Target (DUF433 domain-containing protein, bacterial): MSDNDLLSRISIDPNICFGKPCIRGHRIWVSLILDYLAGGTTIEEVLEAYPSIEREDVLACIAYGAEMVRDVFVELPLTKKKEASA

Starting nanobody (VHH, 122 residues): QVQLVESGGGLVQAGASLRLSCAASGSLDGIIIHGMGWYRQAPGKQRELVAAILAKTDSTNYADSVKGRFTISRDRAKNMVYLQMNSLKPEDTAVYYCNFLIEEGSDVRDSWGQGTQVTVSS

The predicted pose of the binder on its target:
Amino acid sequence: MSDNDLLSRISIDPNICFGKPCIRGHRIWVSLILDYLAGGTTIEEVLEAYPSIEREDVLACIAYGAEMVRDVFVELPLTKKKEASA
Amino acid sequence: QVQLVESGGGLVQAGASLRLSCAASGSLDGIIIHGMGWYRQAPGKQRELVAAILAKTDSTNYADSVKGRFTISRDRAKNMVYLQMNSLKPEDTAVYYCNFLIEEGSDVRDSWGQGTQVTVSS
């Protein structure tokens, strides 16, 4: 399944869901799904909680997250310990 | 069922201020509020997002046309959201709708108010 096919499952419209990225045709934010997965919820458990969406919709949220961070260089919070050692 | 009631609209002169309020009524048991905001619709135009505030982070977003003039805020305890509208212009004339993005069980949906008219005369 191509990334273009998955990303087409995500909508961004200023007049829907306060303009946040969401699963197309639903009011479910990409960030909501990613927060569940990051907390240890499995894809199968997400589909049980939201039976109106498909496995490909959950994969689309993951693909969207990957796309959003692809070109970002971000310093992690551990740099604060570097300051303490100076 | 969650009902949203807007108040604070009216007819004012350009340059004036108004404060819109939106209150959630009905049972909130088992409901998660993800975000709250204001949309507006002028005659013959599409409804547009004016301002939103995220329930988790209190992060805010504004339409470019209202930045610096409008401020969204909320009262967590009362489940109220407000829109302070300063330096009003005739272009701000519209029906203003409150919207909550809510989750109940497995259902995530919009809850809309019925709207409050704001009219700004030149």

The target site combines loop residues (Pro14 to Lys20, Arg27 to Trp29, Tyr50 and Pro51) with helical residues Leu32, Asp35, Tyr36 and Ala49. In the starting complex, binder Tyr39, Leu49, Ala52 and Asn99 surround target Phe18, while binder His34, Leu54 and Leu101 lie against target Trp29. The binder's CDR3 also reaches target Arg27, Ile28, Tyr50 and Pro51. Numbering is sequential along each chain and follows no antibody scheme.

All structures and binding effects described here are inferred by computation, not observed. Every substitution is in the binder, and each variant is compared with the working design, the best sequence up to that point, initially the starting nanobody.

Gly35→Arg/Asp110→Leu is evaluated for binding, and the prediction is strongly unfavorable. Gly35 in CDR1 only grazes target Phe18 and Trp29, while Asp110 in CDR3 forms a salt bridge with target Arg27. Leucine cannot supply that charge and arginine may crowd the aromatic rings, but the variant has no reliable pose to distinguish these explanations.

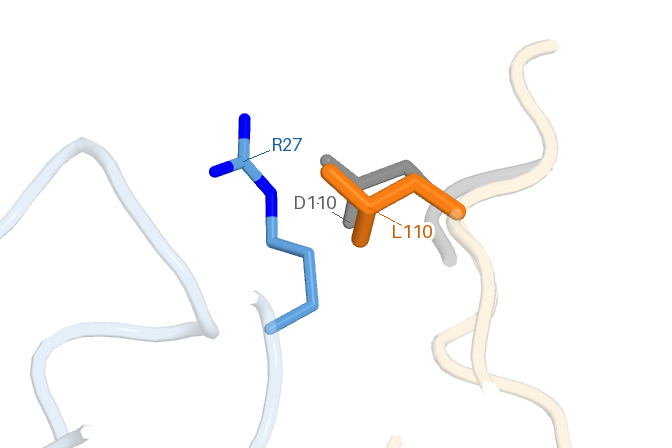
Asp110→Leu near target Arg27, overlaid on the working design's pose, with the old side chain gray, the new one orange and target residues blue. Only one of the repeated predictions is pictured each time, with dashes for its possible hydrogen bonds; a bond that most other predictions lack is treated as absent in the text.

Per the model, Gly35→Asp/Leu101→Met/Ser106→Asp probably lowers affinity sharply, and no dependable complex emerges. In CDR3, Leu101 ordinarily rests on target Arg27 and Trp29, and Ser106 on target Pro51. Both new carboxylates are introduced near largely nonpolar surfaces, which could be costly, although no single change is isolated.

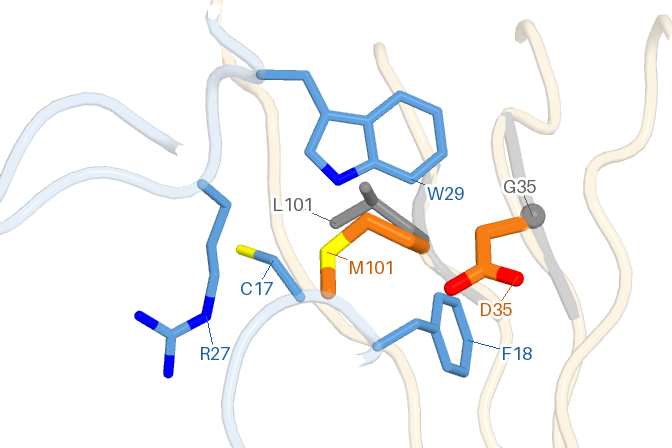
Leu101→Met and Gly35→Asp overlaid on the working design's pose, with target Cys17, Phe18, Arg27 and Trp29.

Set against the working design, Leu101→Gly/Arg109→Asn/Asp110→Leu is at a large predicted disadvantage. All three positions adjoin target Arg27, though Arg109 meets it only marginally. The variant cannot be placed with confidence, plausibly because it gives up the leucine's packing and the aspartate's salt bridge together.

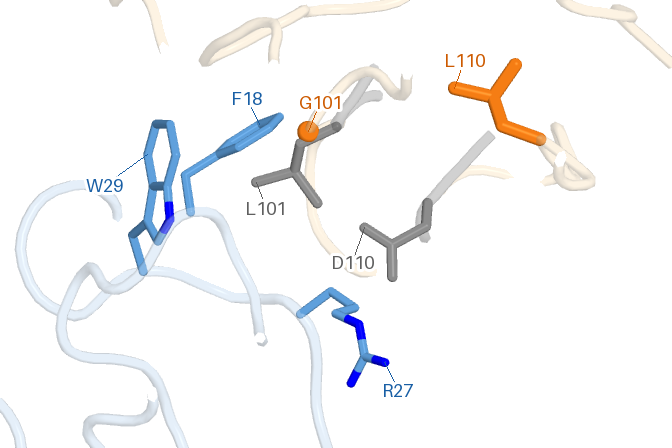
Leu101→Gly and Asp110→Leu overlaid on the working design's pose, with target Phe18, Arg27 and Trp29.

For Gly37→Tyr, the computed effect on binding is highly unfavorable, with no well-defined pose. Gly37 in CDR1 makes only glancing contact with target Phe18. Since this is the sole change, the glycine evidently matters, perhaps because its lack of a side chain leaves room for the target's ring.

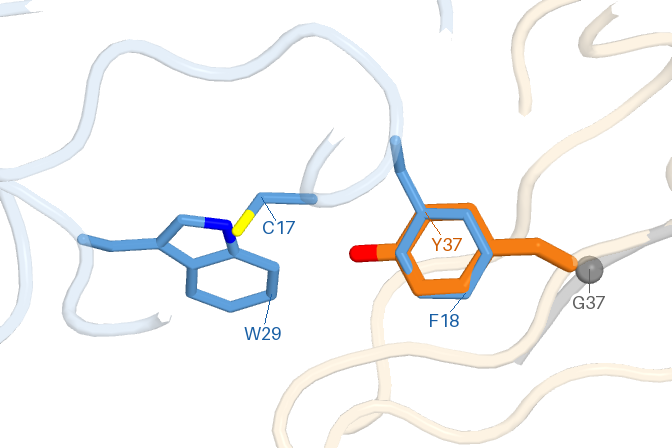
Gly37→Tyr overlaid on the working design's pose, with target Cys17, Phe18 and Trp29.

According to the model, Leu101→Trp probably weakens binding greatly. The leucine's packing against target Arg27 and Trp29 gives way to an uncertain binding mode. An indole is also hydrophobic, but it is broad and rigid, and may not fit the space that leucine occupies.

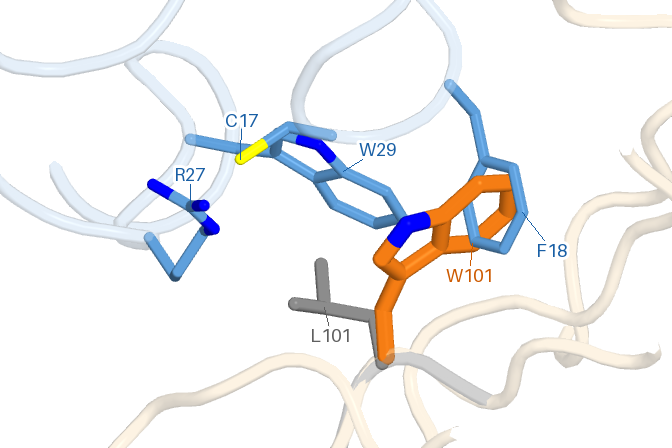
Leu101→Trp overlaid on the working design's pose, with target Cys17, Phe18, Arg27 and Trp29.

Between Asp110→Arg and the working design, predicted binding favors the working design by a wide margin. The substitution replaces the salt-bridge partner of target Arg27 with another positive charge, and no credible pose remains. Lost attraction and added repulsion could both contribute.

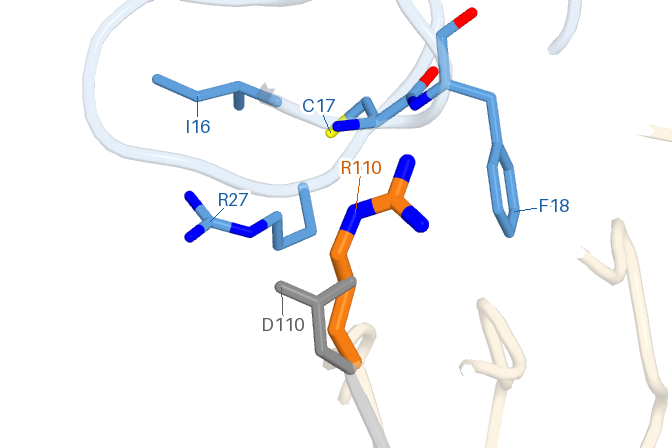
Asp110→Arg overlaid on the working design's pose, with target Ile16, Cys17, Phe18 and Arg27.

When His34→Asp/Leu54→Arg/Asn99→Ile is evaluated, the predicted effect is very unfavorable and the pose unreliable. His34 in CDR1 covers target Trp29 and Leu32, Leu54 in CDR2 meets target Lys20 and Trp29, and Asn99 in CDR3 lies against target Phe18. Charges flanking the indole, including an arginine near the lysine, may be unsuitable, but the three effects cannot be separated.

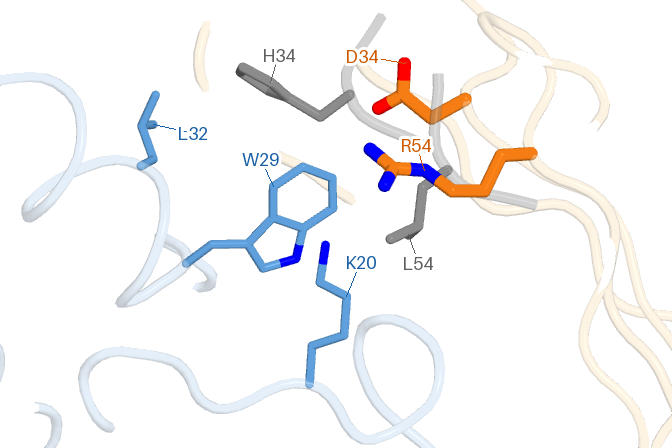
Leu54→Arg and His34→Asp with target Lys20, Trp29 and Leu32.

The model suggests that Gly35→Ile/Leu54→Tyr reduces affinity substantially. Both substitutions add bulk near target Trp29, one where glycine scarcely reaches it and the other where leucine already fits against it. Crowding is a reasonable inference, though no trustworthy complex is available to show it.

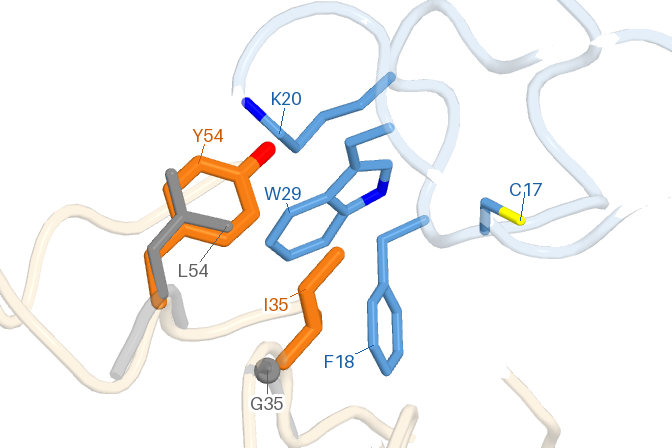
Leu54→Tyr and Gly35→Ile overlaid on the working design's pose, with target Cys17, Phe18, Lys20 and Trp29.

Compared with the working design, Lys56→Arg/Asp110→Asn falls far behind in modelled binding and lacks a settled pose. Lys56 in CDR2 pairs with target Asp35, and arginine preserves its charge, whereas asparagine neutralizes the partner of target Arg27. In view of Asp110→Arg, the change at 110 is the likelier cause, although it is not tested alone.

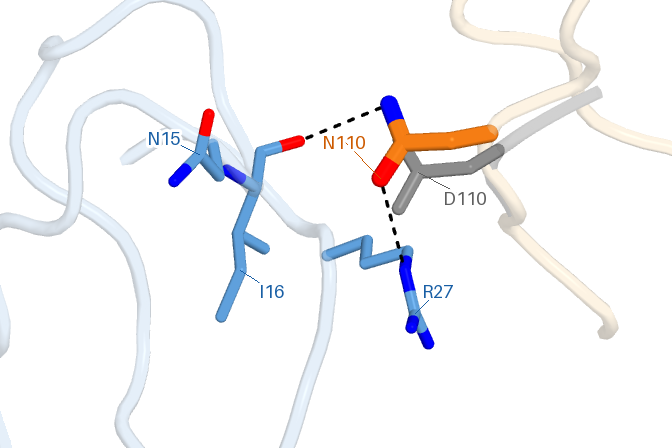
Asp110→Asn with target Asn15, Ile16 and Arg27.

Evaluation of Met36→Trp/Asn99→Ile returns an unfavorable prediction, though a less severe one than for the preceding variants. Met36 in CDR1 brushes target Phe18, and Asn99 packs against it. The new pose is uncertain; either the large indole or the branched isoleucine might distort the surface that receives this ring.

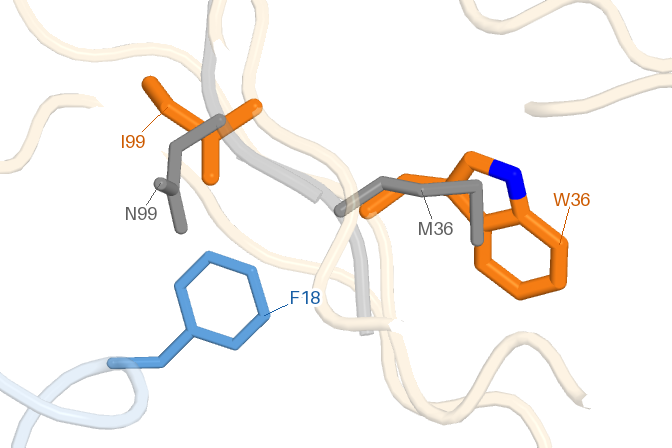
Asn99→Ile and Met36→Trp with target Phe18.

By the model's estimate, His34→Asn/Gly37→Lys/Arg109→Gly probably lowers affinity a great deal, leaving no convincing pose. The variant removes the ring that covers target Trp29 and Leu32, introduces a long, charged side chain near target Phe18, and drops a marginal contact with target Arg27. Gly37→Tyr makes position 37 a suspect, without clearing the others.

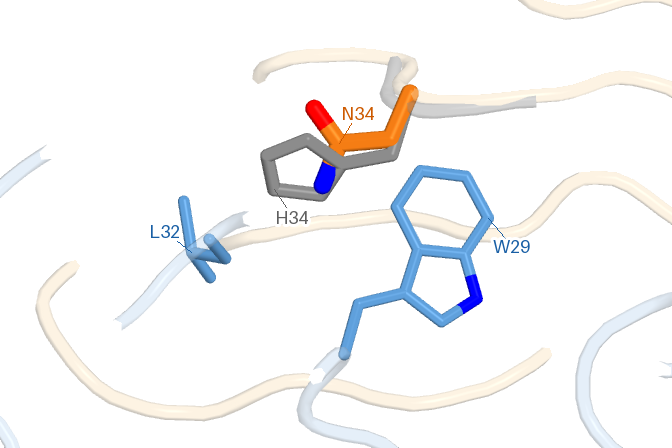
His34→Asn overlaid on the working design's pose, with target Trp29 and Leu32.

Val108→Thr and the working design are approximately tied in predicted binding. At this CDR3 position, threonine retains valine's packing on target Arg27 and Ile28 and adds a hydrogen bond to the Arg27 backbone. Elsewhere, binder Leu101 gains contact with target Cys17, while binder Arg47 loses its backbone hydrogen bond to target Asn15. These changes may offset one another, and the substitution is not carried forward.

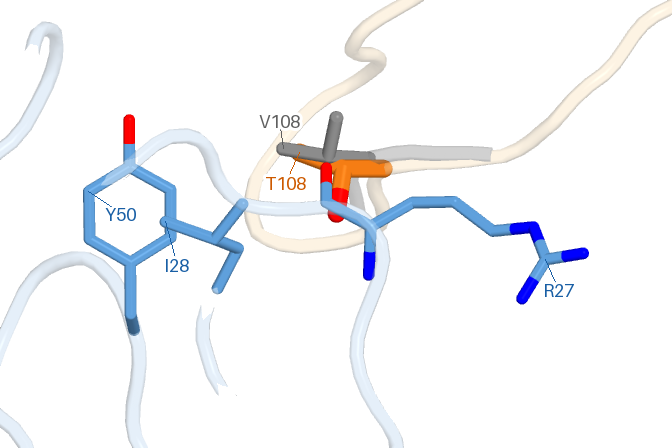
Val108→Thr with target Arg27, Ile28 and Tyr50.

Gly37→Leu/Asn99→Asp is assessed for binding, and the computed verdict is strongly unfavorable. Both positions border target Phe18, the glycine loosely and the asparagine closely, and the variant has no dependable pose. The outcome matches the other replacements of Gly37 and so says little about the aspartate itself.

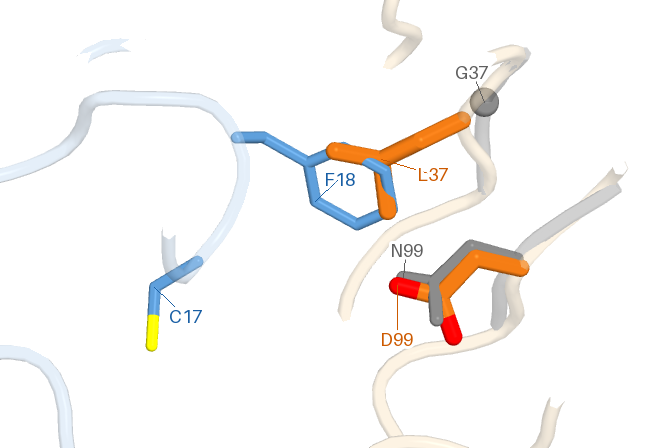
Gly37→Leu and Asn99→Asp overlaid on the working design's pose, with target Cys17 and Phe18.

Per the model, His34→Ile probably causes a large loss of affinity. Histidine lies against target Trp29 and Leu32, whereas the isoleucine variant cannot be positioned reliably. Hydrophobicity alone therefore seems insufficient here, and a flat ring may match this surface better than a branched chain.

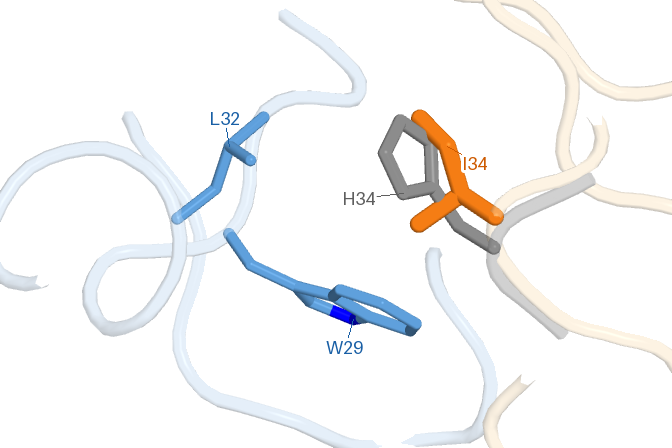
His34→Ile with target Trp29 and Leu32.

Against the working design, Ala55→Ser/Lys56→Glu/Val108→Ile has the advantage in predicted binding. Ile108 preserves the contacts with target Arg27 and Ile28 and extends to target Tyr50, while CDR2 position 55 has no persistent target contact before or after. Glu56 exchanges the salt bridge to target Asp35 for a nearby like charge, which does not explain a gain. The added packing may outweigh it, but no substitution is isolated. All three enter the working design.

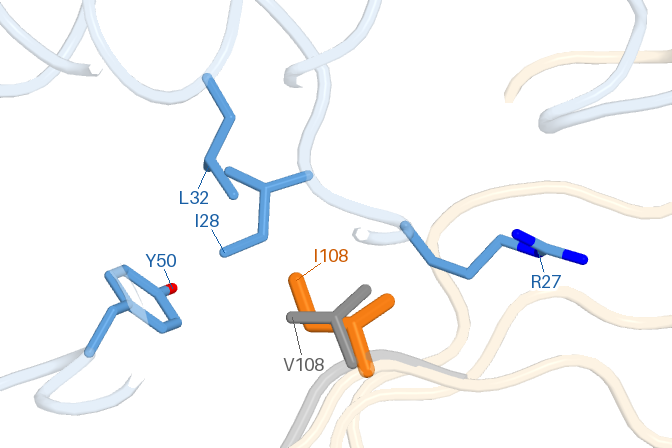
Val108→Ile with target Arg27, Ile28, Leu32 and Tyr50.

His34→Tyr/Leu54→Ile is evaluated on this background, and the prediction is favorable. Tyr34 still covers target Trp29 and Leu32, and Ile54 still meets target Lys20 and Trp29. Binder Asn61 in CDR2 gains a hydrogen bond to the backbone of target Phe18, while the bond from binder Arg47 to target Asn15 is lost. A larger ring and a reshaped aliphatic side chain may fit the same partners more closely, though their contributions are unresolved. Both are retained.

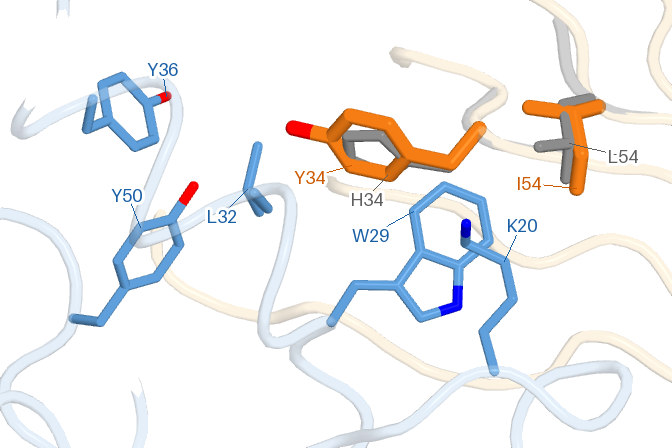
His34→Tyr and Leu54→Ile with target Lys20, Trp29, Leu32, Tyr36 and Tyr50.

The model indicates that Asn99→Asp probably raises affinity. Aspartate is almost the same shape as asparagine and packs on target Phe18 as before, so the contacts do not account for the improvement. The result points to Gly37→Leu as the liability in the earlier pairing, although the background has since changed. Asp99 joins the working design.

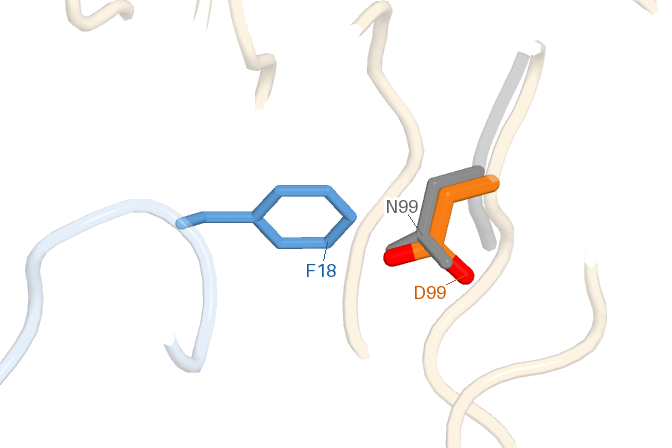
Asn99→Asp with target Phe18.

In a comparison of Gly37→Ile/Asn61→Phe with the working design, modelled binding heavily favors the working design. Phenylalanine cannot reproduce a side-chain hydrogen bond from position 61 to the backbone of target Phe18, and isoleucine adds bulk where glycine just reaches that residue. Either could explain the absence of a reliable pose.

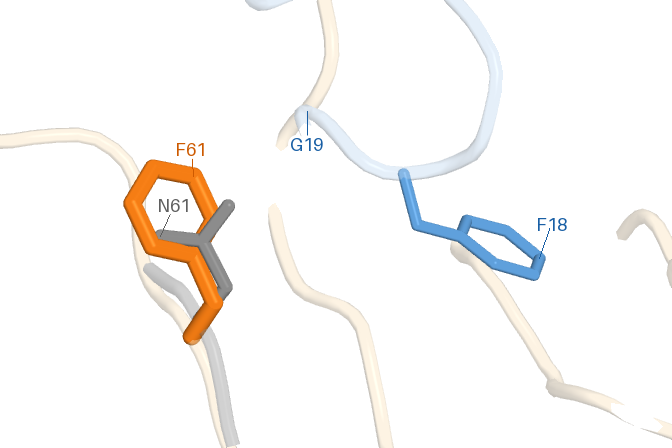
Asn61→Phe overlaid on the working design's pose, with target Phe18 and Gly19.

For Tyr34→Asn/Ser106→Ile, the predicted effect on binding is strongly unfavorable. Asn34 keeps contact with target Trp29 but no longer reaches Leu32. Ile106 still rests on target Pro51 but lacks the hydrogen bond that Ser106 makes to the backbone of target Ala49 in the working design. A new bond from binder Tyr39 to the backbone of target Asn15 apparently does not compensate, and neither substitution is kept.

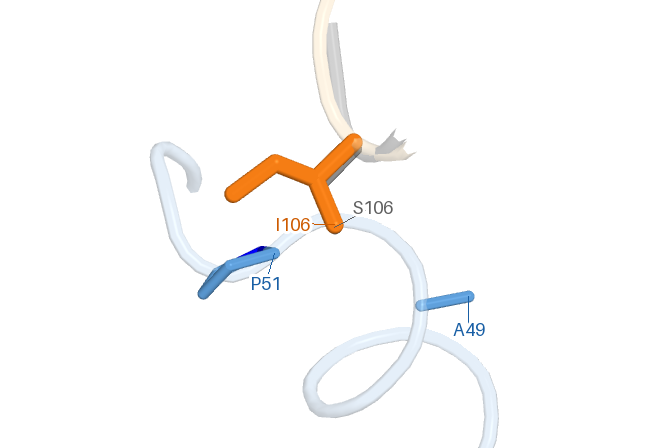
Ser106→Ile with target Ala49 and Pro51.

The best design overall carries His34→Tyr/Leu54→Ile/Ala55→Ser/Lys56→Glu/Asn99→Asp/Val108→Ile. It is predicted to bind far better than the starting nanobody, and its interface is modelled with confidence.

Final sequence: QVQLVESGGGLVQAGASLRLSCAASGSLDGIIIYGMGWYRQAPGKQRELVAAIISETDSTNYADSVKGRFTISRDRAKNMVYLQMNSLKPEDTAVYYCDFLIEEGSDIRDSWGQGTQVTVSS

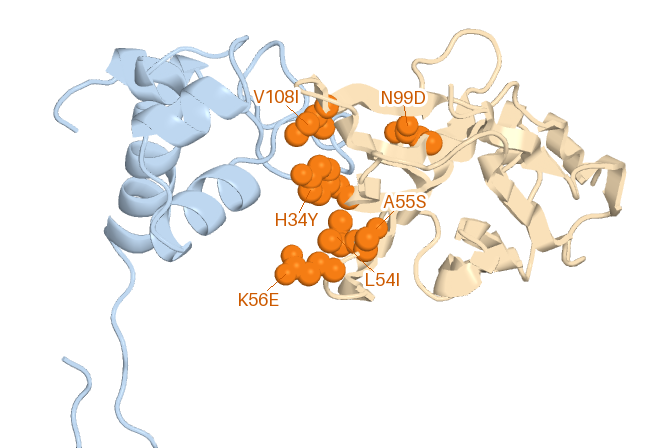
The whole final complex, with the target pale blue, the binder pale orange and side chains that differ from the start shown as orange spheres.

The predictions favor a binder that encloses target Phe18 while leaving it room. Binder Tyr39, Leu49, Ala52, Asp99 and Leu101 pack around it, and Tyr39 and Asn61 hydrogen-bond to its backbone. Aspartate is preferred to asparagine at 99, and glycine is best kept at 37. Every replacement of Gly35 also fares poorly, although each comes with other changes. Around target Trp29, the favored binder residues are an aromatic at 34 that also reaches target Leu32, and medium-sized aliphatics at 54 and 101.

Along CDR3, the predictions favor an acid at 110 opposite target Arg27, and the best design uses Ile108 to span target Arg27, Ile28 and Tyr50. It also retains hydrogen bonds from Glu103 to target Tyr50 and from Ser106 to the backbone of target Ala49. The salt bridge to target Asp35 appears dispensable, though Glu56 is not shown to help on its own. The changes most clearly disfavored in the models are bulk at 37, tryptophan at 101, isoleucine in place of the ring at 34, and a positive charge at 110.